# Minibinder interface on a serine acetyltransferase

The binder covers a largely helical surface of a serine acetyltransferase from Eubacteriales, where a patch of aliphatic and aromatic side chains is bordered by lysines and arginines. It is an 85-residue minibinder that meets this surface with its first two helices and the aspartate-rich loop between them. All structures and changes in binding described here come from computation, with nothing measured.

Target sequence: MKIKDMLKAFAMGFNYEKYFSRREKIFDKGTPKLIKNYYKFYLRRVDAKNGADINFCSEGEDCFDGRPTLGHGIKGIVIAGGAKIGRNCYISHQVTIGRSKNQVPVIGDNVYIGPGAKIFGGIKVGNNVRIGANCIVFQDIPDNATVVLEKPRIIIKDSEYQYYAFKTE

Starting binder: SSPKENARIILRILKDDDFDDKDDVMQALMVLLQVAIQSGDEKMIKKVLKVMADVRADDDVDIEEAKEIIQELVDELIENMDKNN

Predicted starting complex, target first:
Amino acid sequence: MKIKDMLKAFAMGFNYEKYFSRREKIFDKGTPKLIKNYYKFYLRRVDAKNGADINFCSEGEDCFDGRPTLGHGIKGIVIAGGAKIGRNCYISHQVTIGRSKNQVPVIGDNVYIGPGAKIFGGIKVGNNVRIGANCIVFQDIPDNATVVLEKPRIIIKDSEYQYYAFKTE
Amino acid sequence: SSPKENARIILRILKDDDFDDKDDVMQALMVLLQVAIQSGDEKMIKKVLKVMADVRADDDVDIEEAKEIIQELVDELIENMDKNN
């Protein structure tokens, strides 16, 4: 591990190289069971520190096909067991890839998943897809798509309106 | 796996290139405690618990010193098992 990576990990509270190196070893058949359990405990502690839950209960199969690029470490990321995420994906903070009706998503290659996006159920997200911030995805997404929310409604009050914020203690 | 085999696995954990912080030290000590319990070595159980308490209280743990201490405890545990066989 490089000194630069150690300083960055200290500053951010998340060590990307250590996390993924140890995660990958739990899926390696050559890793002794006691060492796998040691790494699983580490992964659970790191997830808990970050409000995350990135499932690894399937010893034969990782959800990641290659390490994802992370916008803000694993902060708030939840990934259900059995989900599949292809190569060259970007995952921002507070993303959920979740189970619905006992099924989980399959996500293709070259997918950008924006902050707060929620992807549920036995759906297929194609290759080269961008999922915008806070999108809630329940349906198959074709290749090369961009998923966005509708524009917010903007309700302009008259000049006599004043917002009053209640202060609590 | 036998207690002796499990004790040797701890030595592999200590050699891990990314064994570099207090959490790694505490996790290795927890594994050592489990092996000591499995082997029935009451004296070792007490030693490991004391080291865990000392490490937990130390905000600035010297990782290489901690690795040496754990190595010595593992070697002692293995030696104790050999004497009983």
């Amino acid at each position: 591990m490089k000194i630069k990576d150690m300083l960055k990990a200290f500053a951010m509270g998340f060590n990307y190289e250590k996390y993924f190196s140890r995660r990958e070893k739990i899926f390696d058949k050559g890793t002794p069971k006691l060492i796998k359990n040691y790494y699983k405990f580490y992964l659970r502690r790191v997830d808990a520190k970050n409000g995350a839950d990135i499932n690894f209960c399937s010893e034969g199969e990782d959800c990641f096909d290659g390490r994802p690029t992370l916008g803000h470490g694993i902060k708030g990321i939840v990934i259900a067991g059995g989900a599949k995420i292809g190569r060259n994906c970007y995952i921002s903070h507070q993303v959920t890839i979740g189970r619905s009706k006992n099924q989980v998503p399959v996500i293709g290659d070259n997918v950008y998943i924006g902050p707060g996006a929620k992807i549920f159920g036995g759906i297929k997200v194609g290759n080269n897809v961008r999922i915008g911030a806070n999108c809630i995805v329940f349906q198959d997404i074709p290749d090369n798509a961009t998923v966005v929310l509708e524009k917010p409604r903007i309700i302009i009050k008259d000049s006599e309106y004043q917002y009053y914020a209640f202060k609590t203690e | 796996s036998s207690p002796k085999e499990n004790a040797r696995i701890i030595l592999r954990i200590l050699k891990d290139d990314d064994f570099d912080d207090k959490d790694d030290v505490m996790q290795a000590l927890m594994v050592l405690l489990q092996v000591a319990i499995q082997s029935g070595d009451e004296k070792m159980i007490k030693k490991v618990l004391k080291v865990m308490a000392d490490v937990r209280a130390d905000d600035d743990v010297d990782i290489e010193e901690a690795k040496e201490i754990i190595q010595e405890l593992v070697d002692e545990l293995i030696e104790n098992m050999d004497k009983n066989n």

At the start, the binder's first helix lies against target L34, I35 and Y38. Its loop faces target K18, R22 and Y39, and its second helix runs past target L34, Y38, F41, Y42 and R45. Every edit is in the binder. Each mutant is built from and compared with the template, meaning the best design so far.

## The first helix and the acidic loop

I13F, in the first helix, decreases predicted affinity. The template's isoleucine rests against target I35 and Y38, and the mutant cannot be placed reliably on the target. Phenylalanine keeps the hydrophobic character but is larger and flatter, so it may fit poorly among its present neighbors.

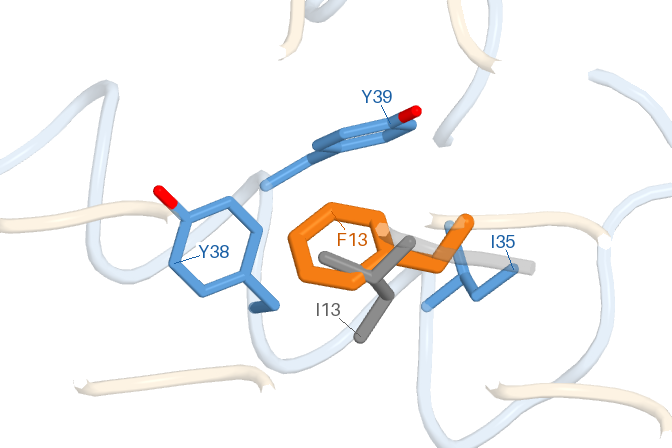
Binder edit I13F beside target I35, Y38 and Y39, with the old side chain gray, the new one orange and target residues blue. Only one of the repeated predictions is pictured each time, with dashes for its possible hydrogen bonds; the description keeps to bonds found in a majority of the models.

With D21Y+Q27F, predicted affinity is essentially unchanged. Binder loop position 21 trades its salt bridge with target K18 for contact with R45 and a hydrogen bond to K49. In the second helix, the new phenylalanine still meets target Y38 and F41 but touches N37 in place of Y42. The binder shifts, and its D18 loses backbone hydrogen bonds to target K18 and R22 while gaining a salt bridge with K18. Gains and losses appear to cancel, and the template stays.

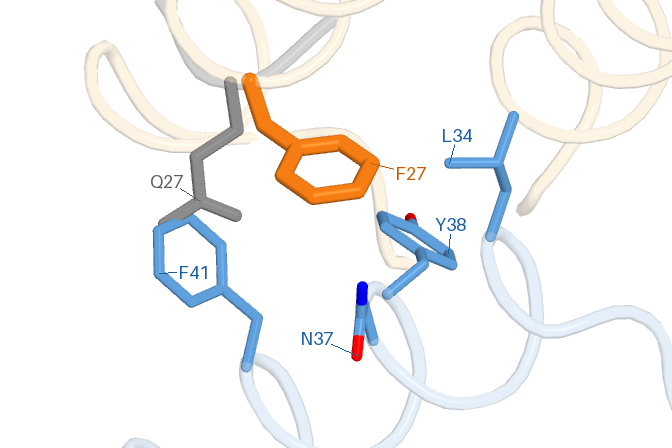
Binder edit Q27F near target L34, N37, Y38 and F41, with the old binder laid onto the new pose.

Predicted affinity decreases for the loop mutant F19D+D21N, which has no dependable bound structure. In the template, binder F19 only grazes target R22 and Y38, while binder D21 pairs with target K18. Losing the ring could alter the loop's shape, and asparagine cannot form the salt bridge, but the two effects cannot be separated.

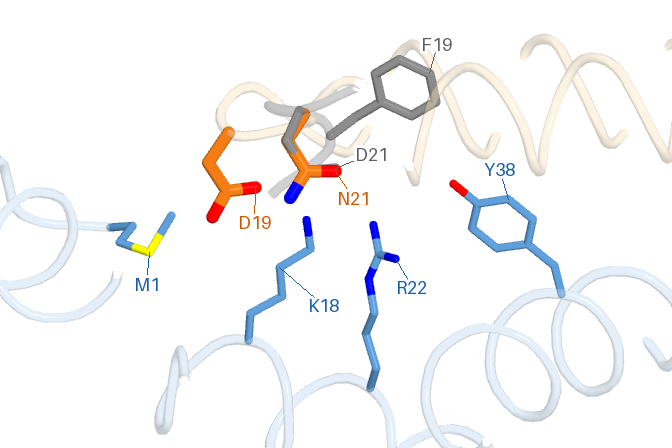
Binder edits F19D+D21N near target K18, R22 and Y38, with the mutant laid onto the earlier pose.

I9N+D24S lowers predicted affinity and leaves the binding position uncertain. Binder I9, in the first helix, had been touching target L34 and I35. Binder D24, in the second, had salt bridges with target K18 and R22 and a backbone hydrogen bond to Y38. The mutant puts a polar amide against hydrophobic residues and removes a charge facing basic ones, and either could be costly.

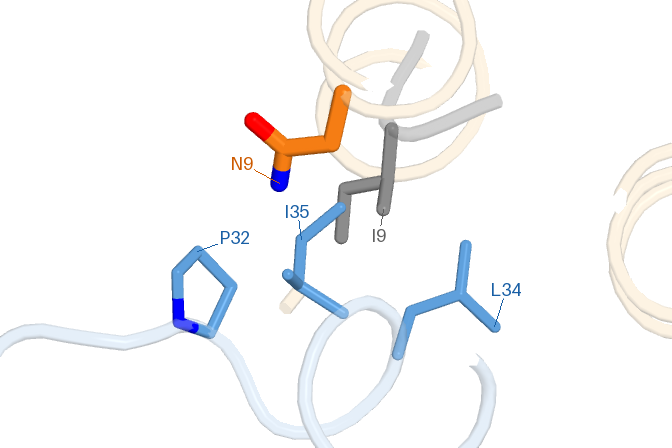
Binder edit I9N beside target P32, L34 and I35.

For D20E+A28E, predicted affinity falls, and no convincing complex emerges. Glutamate keeps the charge that binder D20 offers target K18 from the loop, though on a longer side chain. Binder A28, in the second helix, just reaches target Y38, and a carboxylate may be unwelcome so close to that ring. The starting design remains the template.

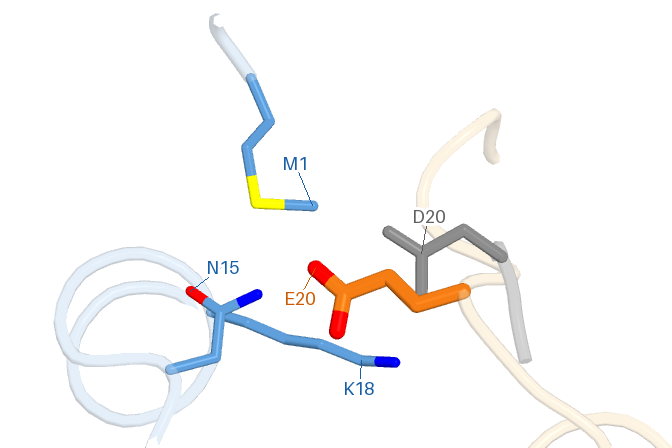
Binder edit D20E near target M1, N15 and K18, with the mutant laid onto the earlier pose.

## Around target Y38 and Y39

I13F+A28M increases predicted affinity greatly. Binder F13 keeps the isoleucine's contacts with target I35 and Y38 and extends to Y39, while binder M28 lies against Y38, which alanine scarcely reached. Binder D24 gains a hydrogen bond to the same tyrosine. Some contacts go, including binder I9 with target L34, binder R12 with target I35, and the salt bridge from binder D18 to target R22.

Since I13F alone decreased predicted affinity, the methionine makes the difference when F13 is present, perhaps by completing a hydrophobic pocket around target Y38. A28M is not tested alone, so its value without the phenylalanine is unknown. This mutant becomes the template.

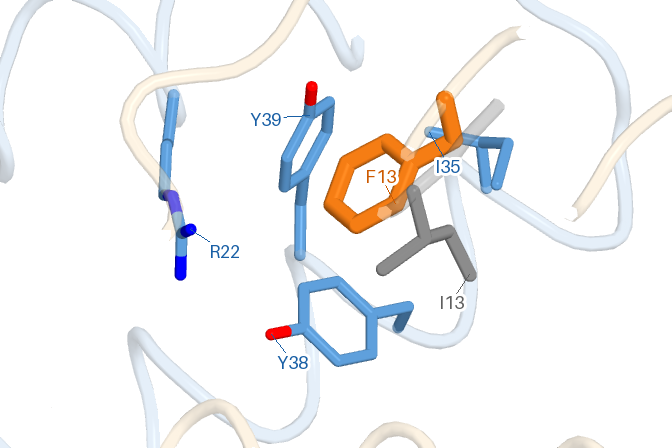
Binder edit I13F among target R22, I35, Y38 and Y39.

D17M+D23V brings a large decrease in predicted affinity, with no trustworthy placement of the binder. In this template, binder loop residue D17 forms salt bridges with target R22 and K25 and both touches and hydrogen-bonds to Y39. Binder D23, in the second helix, pairs with target K49. Neither hydrophobic replacement can answer those positive charges.

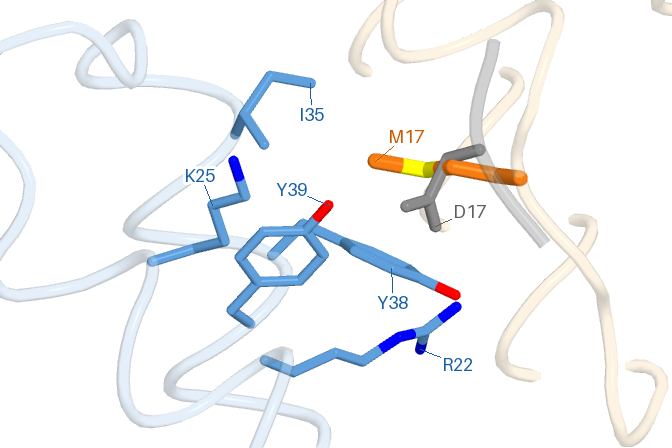
Binder edit D17M near target R22, K25, Y38 and Y39.

Predicted affinity drops sharply with D17Q+D18G, and the bound arrangement is unresolved. Glutamine can hydrogen-bond but lacks the charge that binder D17 presents to target R22 and K25. Glycine could in principle keep the backbone hydrogen bond from binder D18 to target R22, but it removes another negative charge and may loosen the loop.

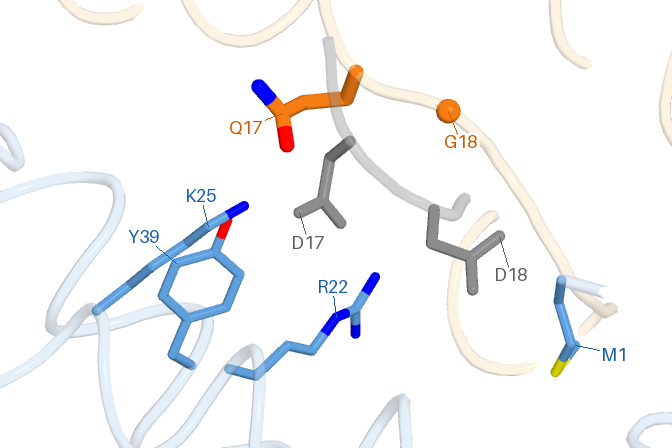
Binder edits D17Q+D18G near target R22, K25 and Y39, with the mutant laid onto the earlier pose.

F13I+D24V decreases predicted affinity. The restored isoleucine touches target Y38 and Y39 but lacks the phenylalanine's contact with I35. Valine leans on target R45, giving up the aspartate's salt bridges with K18 and R22 and its hydrogen bonds to Y38. The binder also moves, so that its D17 gains a salt bridge with target K18 and its D20 loses one. The lost charge at binder position 24 is a plausible cause, though the smaller side chain at 13 may contribute.

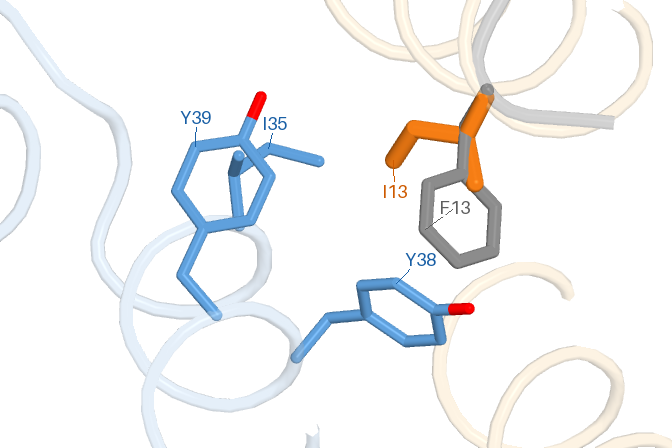
Binder edit F13I beside target I35, Y38 and Y39, with the old binder laid onto the new pose.

With D17I+V31K, predicted affinity decreases steeply and the binder has no well-defined position. Isoleucine cannot reproduce the bonds from binder D17 to target R22, K25 and Y39. Lysine brings a charge to the second helix where binder V31 sits against target L34 and Y38. Every mutant lacking D17 has fared badly, which suggests that its charge matters in this template, but each carries a second edit.

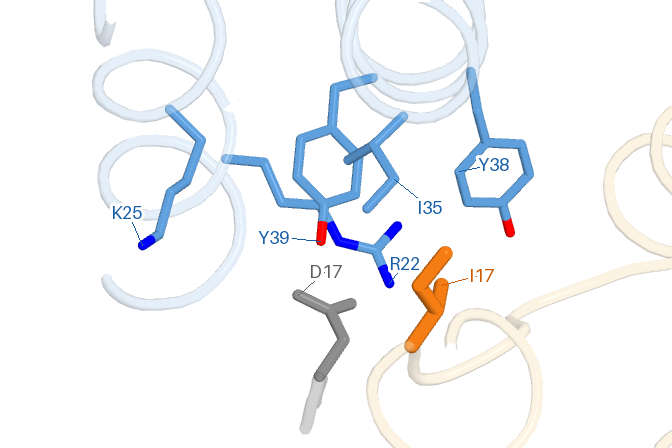
Binder edit D17I near target R22, K25, I35 and Y39.

## The fourth helix

I69E+M81I increases predicted affinity. Both positions lie in the binder's fourth helix, and neither has lasting contact with the target before or after the edits. At the interface, binder D18 regains its salt bridge with target R22. Any effect is presumably indirect, and the local contacts do not explain it. Both edits pass into the template.

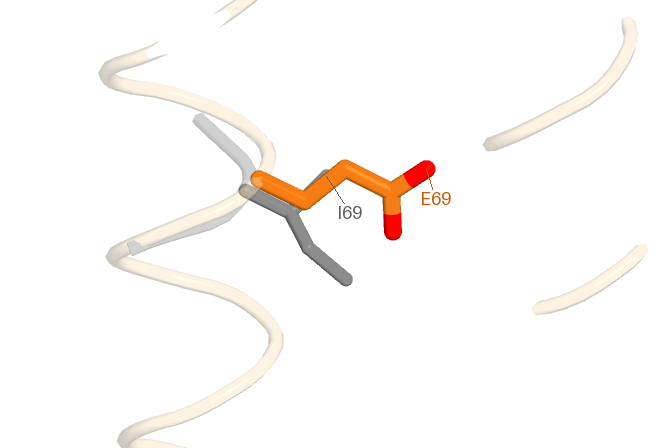
Binder edit I69E, with no target residue close enough to be drawn.

## The second helix and its neighbors

D24K alone causes a large decrease in predicted affinity, and no reliable complex is obtained. The binder's aspartate had salt bridges with target K18 and R22 and hydrogen bonds to Y38, so lysine probably turns attraction into repulsion. The serine and valine mutants, though each has another edit, agree with a preference for negative charge here.

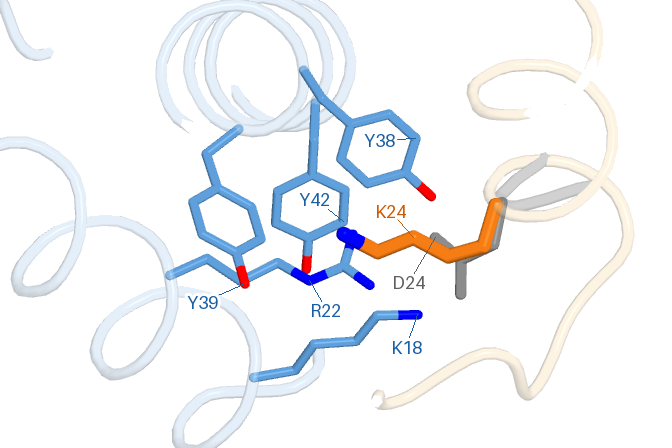
Binder edit D24K near target K18, R22 and Y38, with the mutant laid onto the earlier pose.

Predicted affinity goes down with F19N, in the loop. Asparagine hydrogen-bonds to target R22 and Y38, which the phenylalanine only brushed. Binder D24 loses a hydrogen bond to target Y38, but it and binder Q27 gain polar contacts with target R45, and binder I9 touches target L34 again. The contacts alone therefore do not account for the result. The ring may help shape the loop, which would also fit the earlier mutant containing F19D.

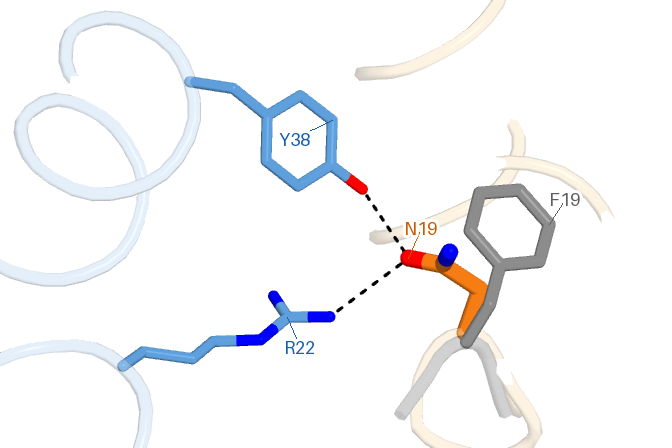
Binder edit F19N beside target R22 and Y38.

Q27K strongly decreases predicted affinity and leaves the binder's placement in doubt. The template's glutamine lies among target Y38, F41 and Y42 and hydrogen-bonds to the backbone of Y38. Target R45 is close by and would likely repel a lysine.

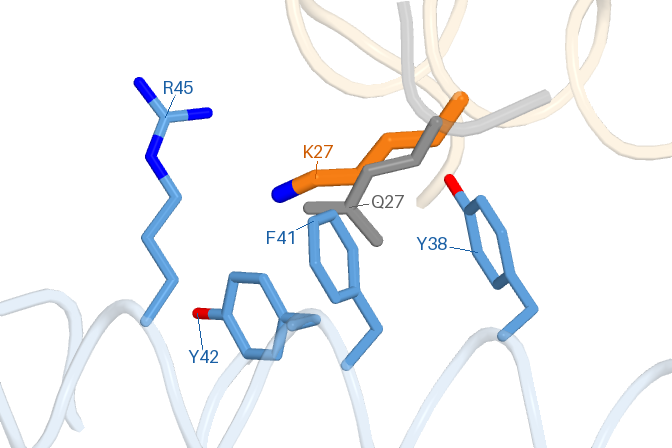
Binder edit Q27K near target Y38, F41, Y42 and R45.

Q27D strongly increases predicted affinity. Aspartate stays against target Y38 and F41, gives up Y42 and the backbone hydrogen bond, and forms a salt bridge with R45. Around it, binder D18 gains hydrogen bonds involving target Y38 and Y39, binder D23 settles against target R45, and binder D24 loses its hydrogen bonds to target Y38.

Charge seems to govern binder position 27. Lysine and aspartate move predicted affinity in opposite directions, and the mutant with neutral phenylalanine, alongside D21Y, changed little. Q27D joins the template.

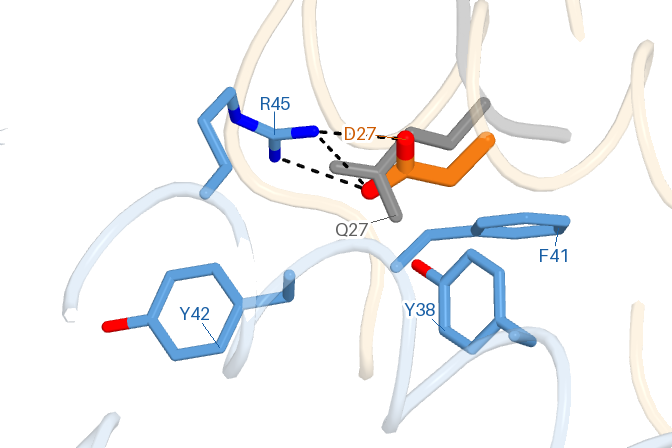
Binder edit Q27D near target Y38, F41, Y42 and R45.

For N6F+D23Q, the decrease in predicted affinity is large. In the first helix, phenylalanine touches target L34 just as asparagine did. Glutamine remains against target R45 but cannot keep the salt bridge, and binder D18 loses its hydrogen bonds to target Y38 and Y39. The missing charge is a likely factor, consistent with the mutant containing D23V, although neither isolates it.

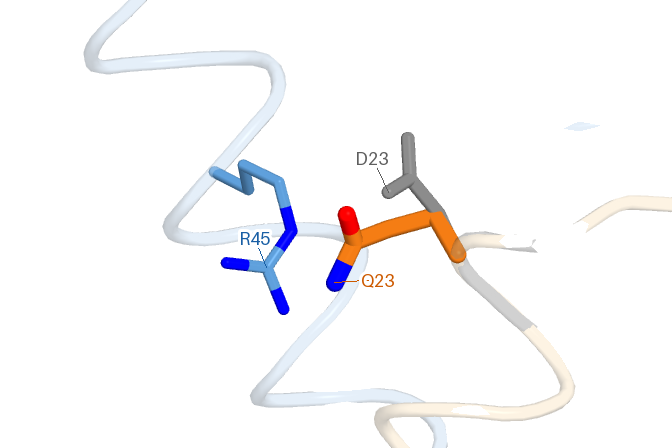
Binder edit D23Q beside target R45.

Q34R, further along the second helix, reduces predicted affinity. The binder's glutamine hydrogen-bonds to target N37, whereas arginine lies against target F41. That contact apparently does not repay the lost hydrogen bond, and added positive charge may suit this basic surface poorly.

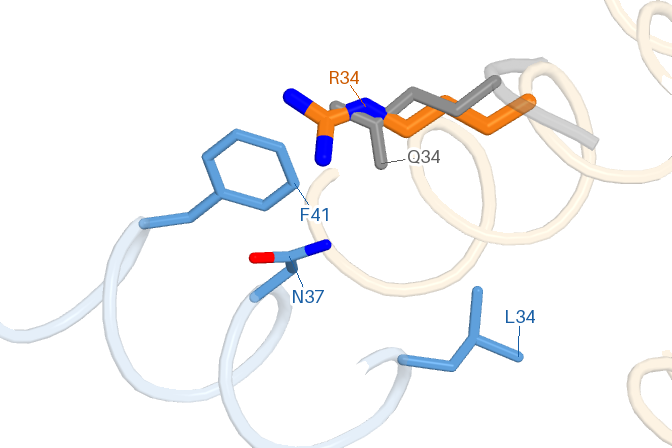
Binder edit Q34R near target L34, N37 and F41.

## Where the first helix meets the loop

F13K+D18Y decreases predicted affinity by a wide margin. Lysine still touches target I35 and Y38 and hydrogen-bonds to Y39, but puts a charge where a ring fitted. Binder D18 had a salt bridge with target R22 and hydrogen bonds with R22, Y38 and Y39, while its replacement only skims target K18. Binder D17 picks up bonds to target R22 and Y38, but binder D21 and D24 lose salt bridges to target K18 and R22, respectively. Either edit could be responsible, and the template is retained.

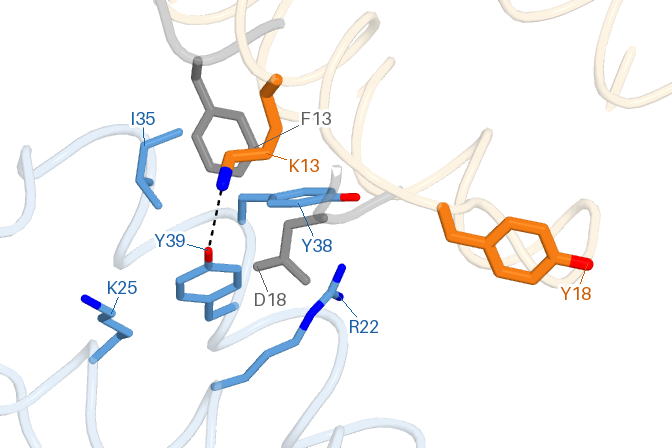
Binder edits F13K+D18Y near target R22, I35, Y38 and Y39.

## What the target wants from a binder

The best design overall carries I13F+Q27D+A28M+I69E+M81I. Its predicted affinity is far higher than that of the starting binder, and its interface is modelled with confidence.

Final binder: SSPKENARIILRFLKDDDFDDKDDVMDMLMVLLQVAIQSGDEKMIKKVLKVMADVRADDDVDIEEAKEEIQELVDELIENIDKNN

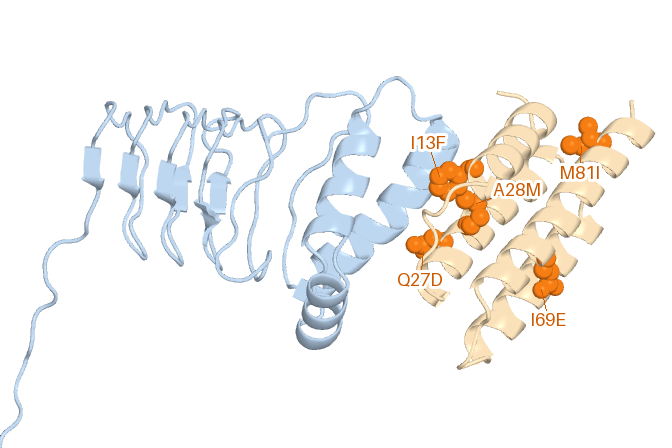
The final complex, with the target pale blue, the binder pale orange and side chains that differ from the start as orange spheres.

The predictions favor a hydrophobic center around target Y38, formed by binder F13, F19, M28 and V31. F13 is favored in company with M28, and F19 is preferred to a small polar residue. Binder I9, I10 and V35 extend this cover over target P32, L34 and I35, and binder M30 meets target F41. At the edge, binder Q34 supplies an amide for target N37.

Around that center, the predictions favor acidic side chains. Binder D18, D20, D21 and D24 answer target K18 and R22, while binder D23 and D27 answer target R45. Single edits support this most directly at binder positions 24 and 27. Binder D21 looks more replaceable, and binder D17 appears useful in an earlier template but is not among the final contacts.

The predictions argue against positive charge at binder positions 24, 27 and 34 and, less directly, against charged or polar replacements at 9, 13, 28 and 31. They also discourage neutralizing the aspartates at binder positions 17, 18, 23 and 24, even in exchange for new hydrophobic contact.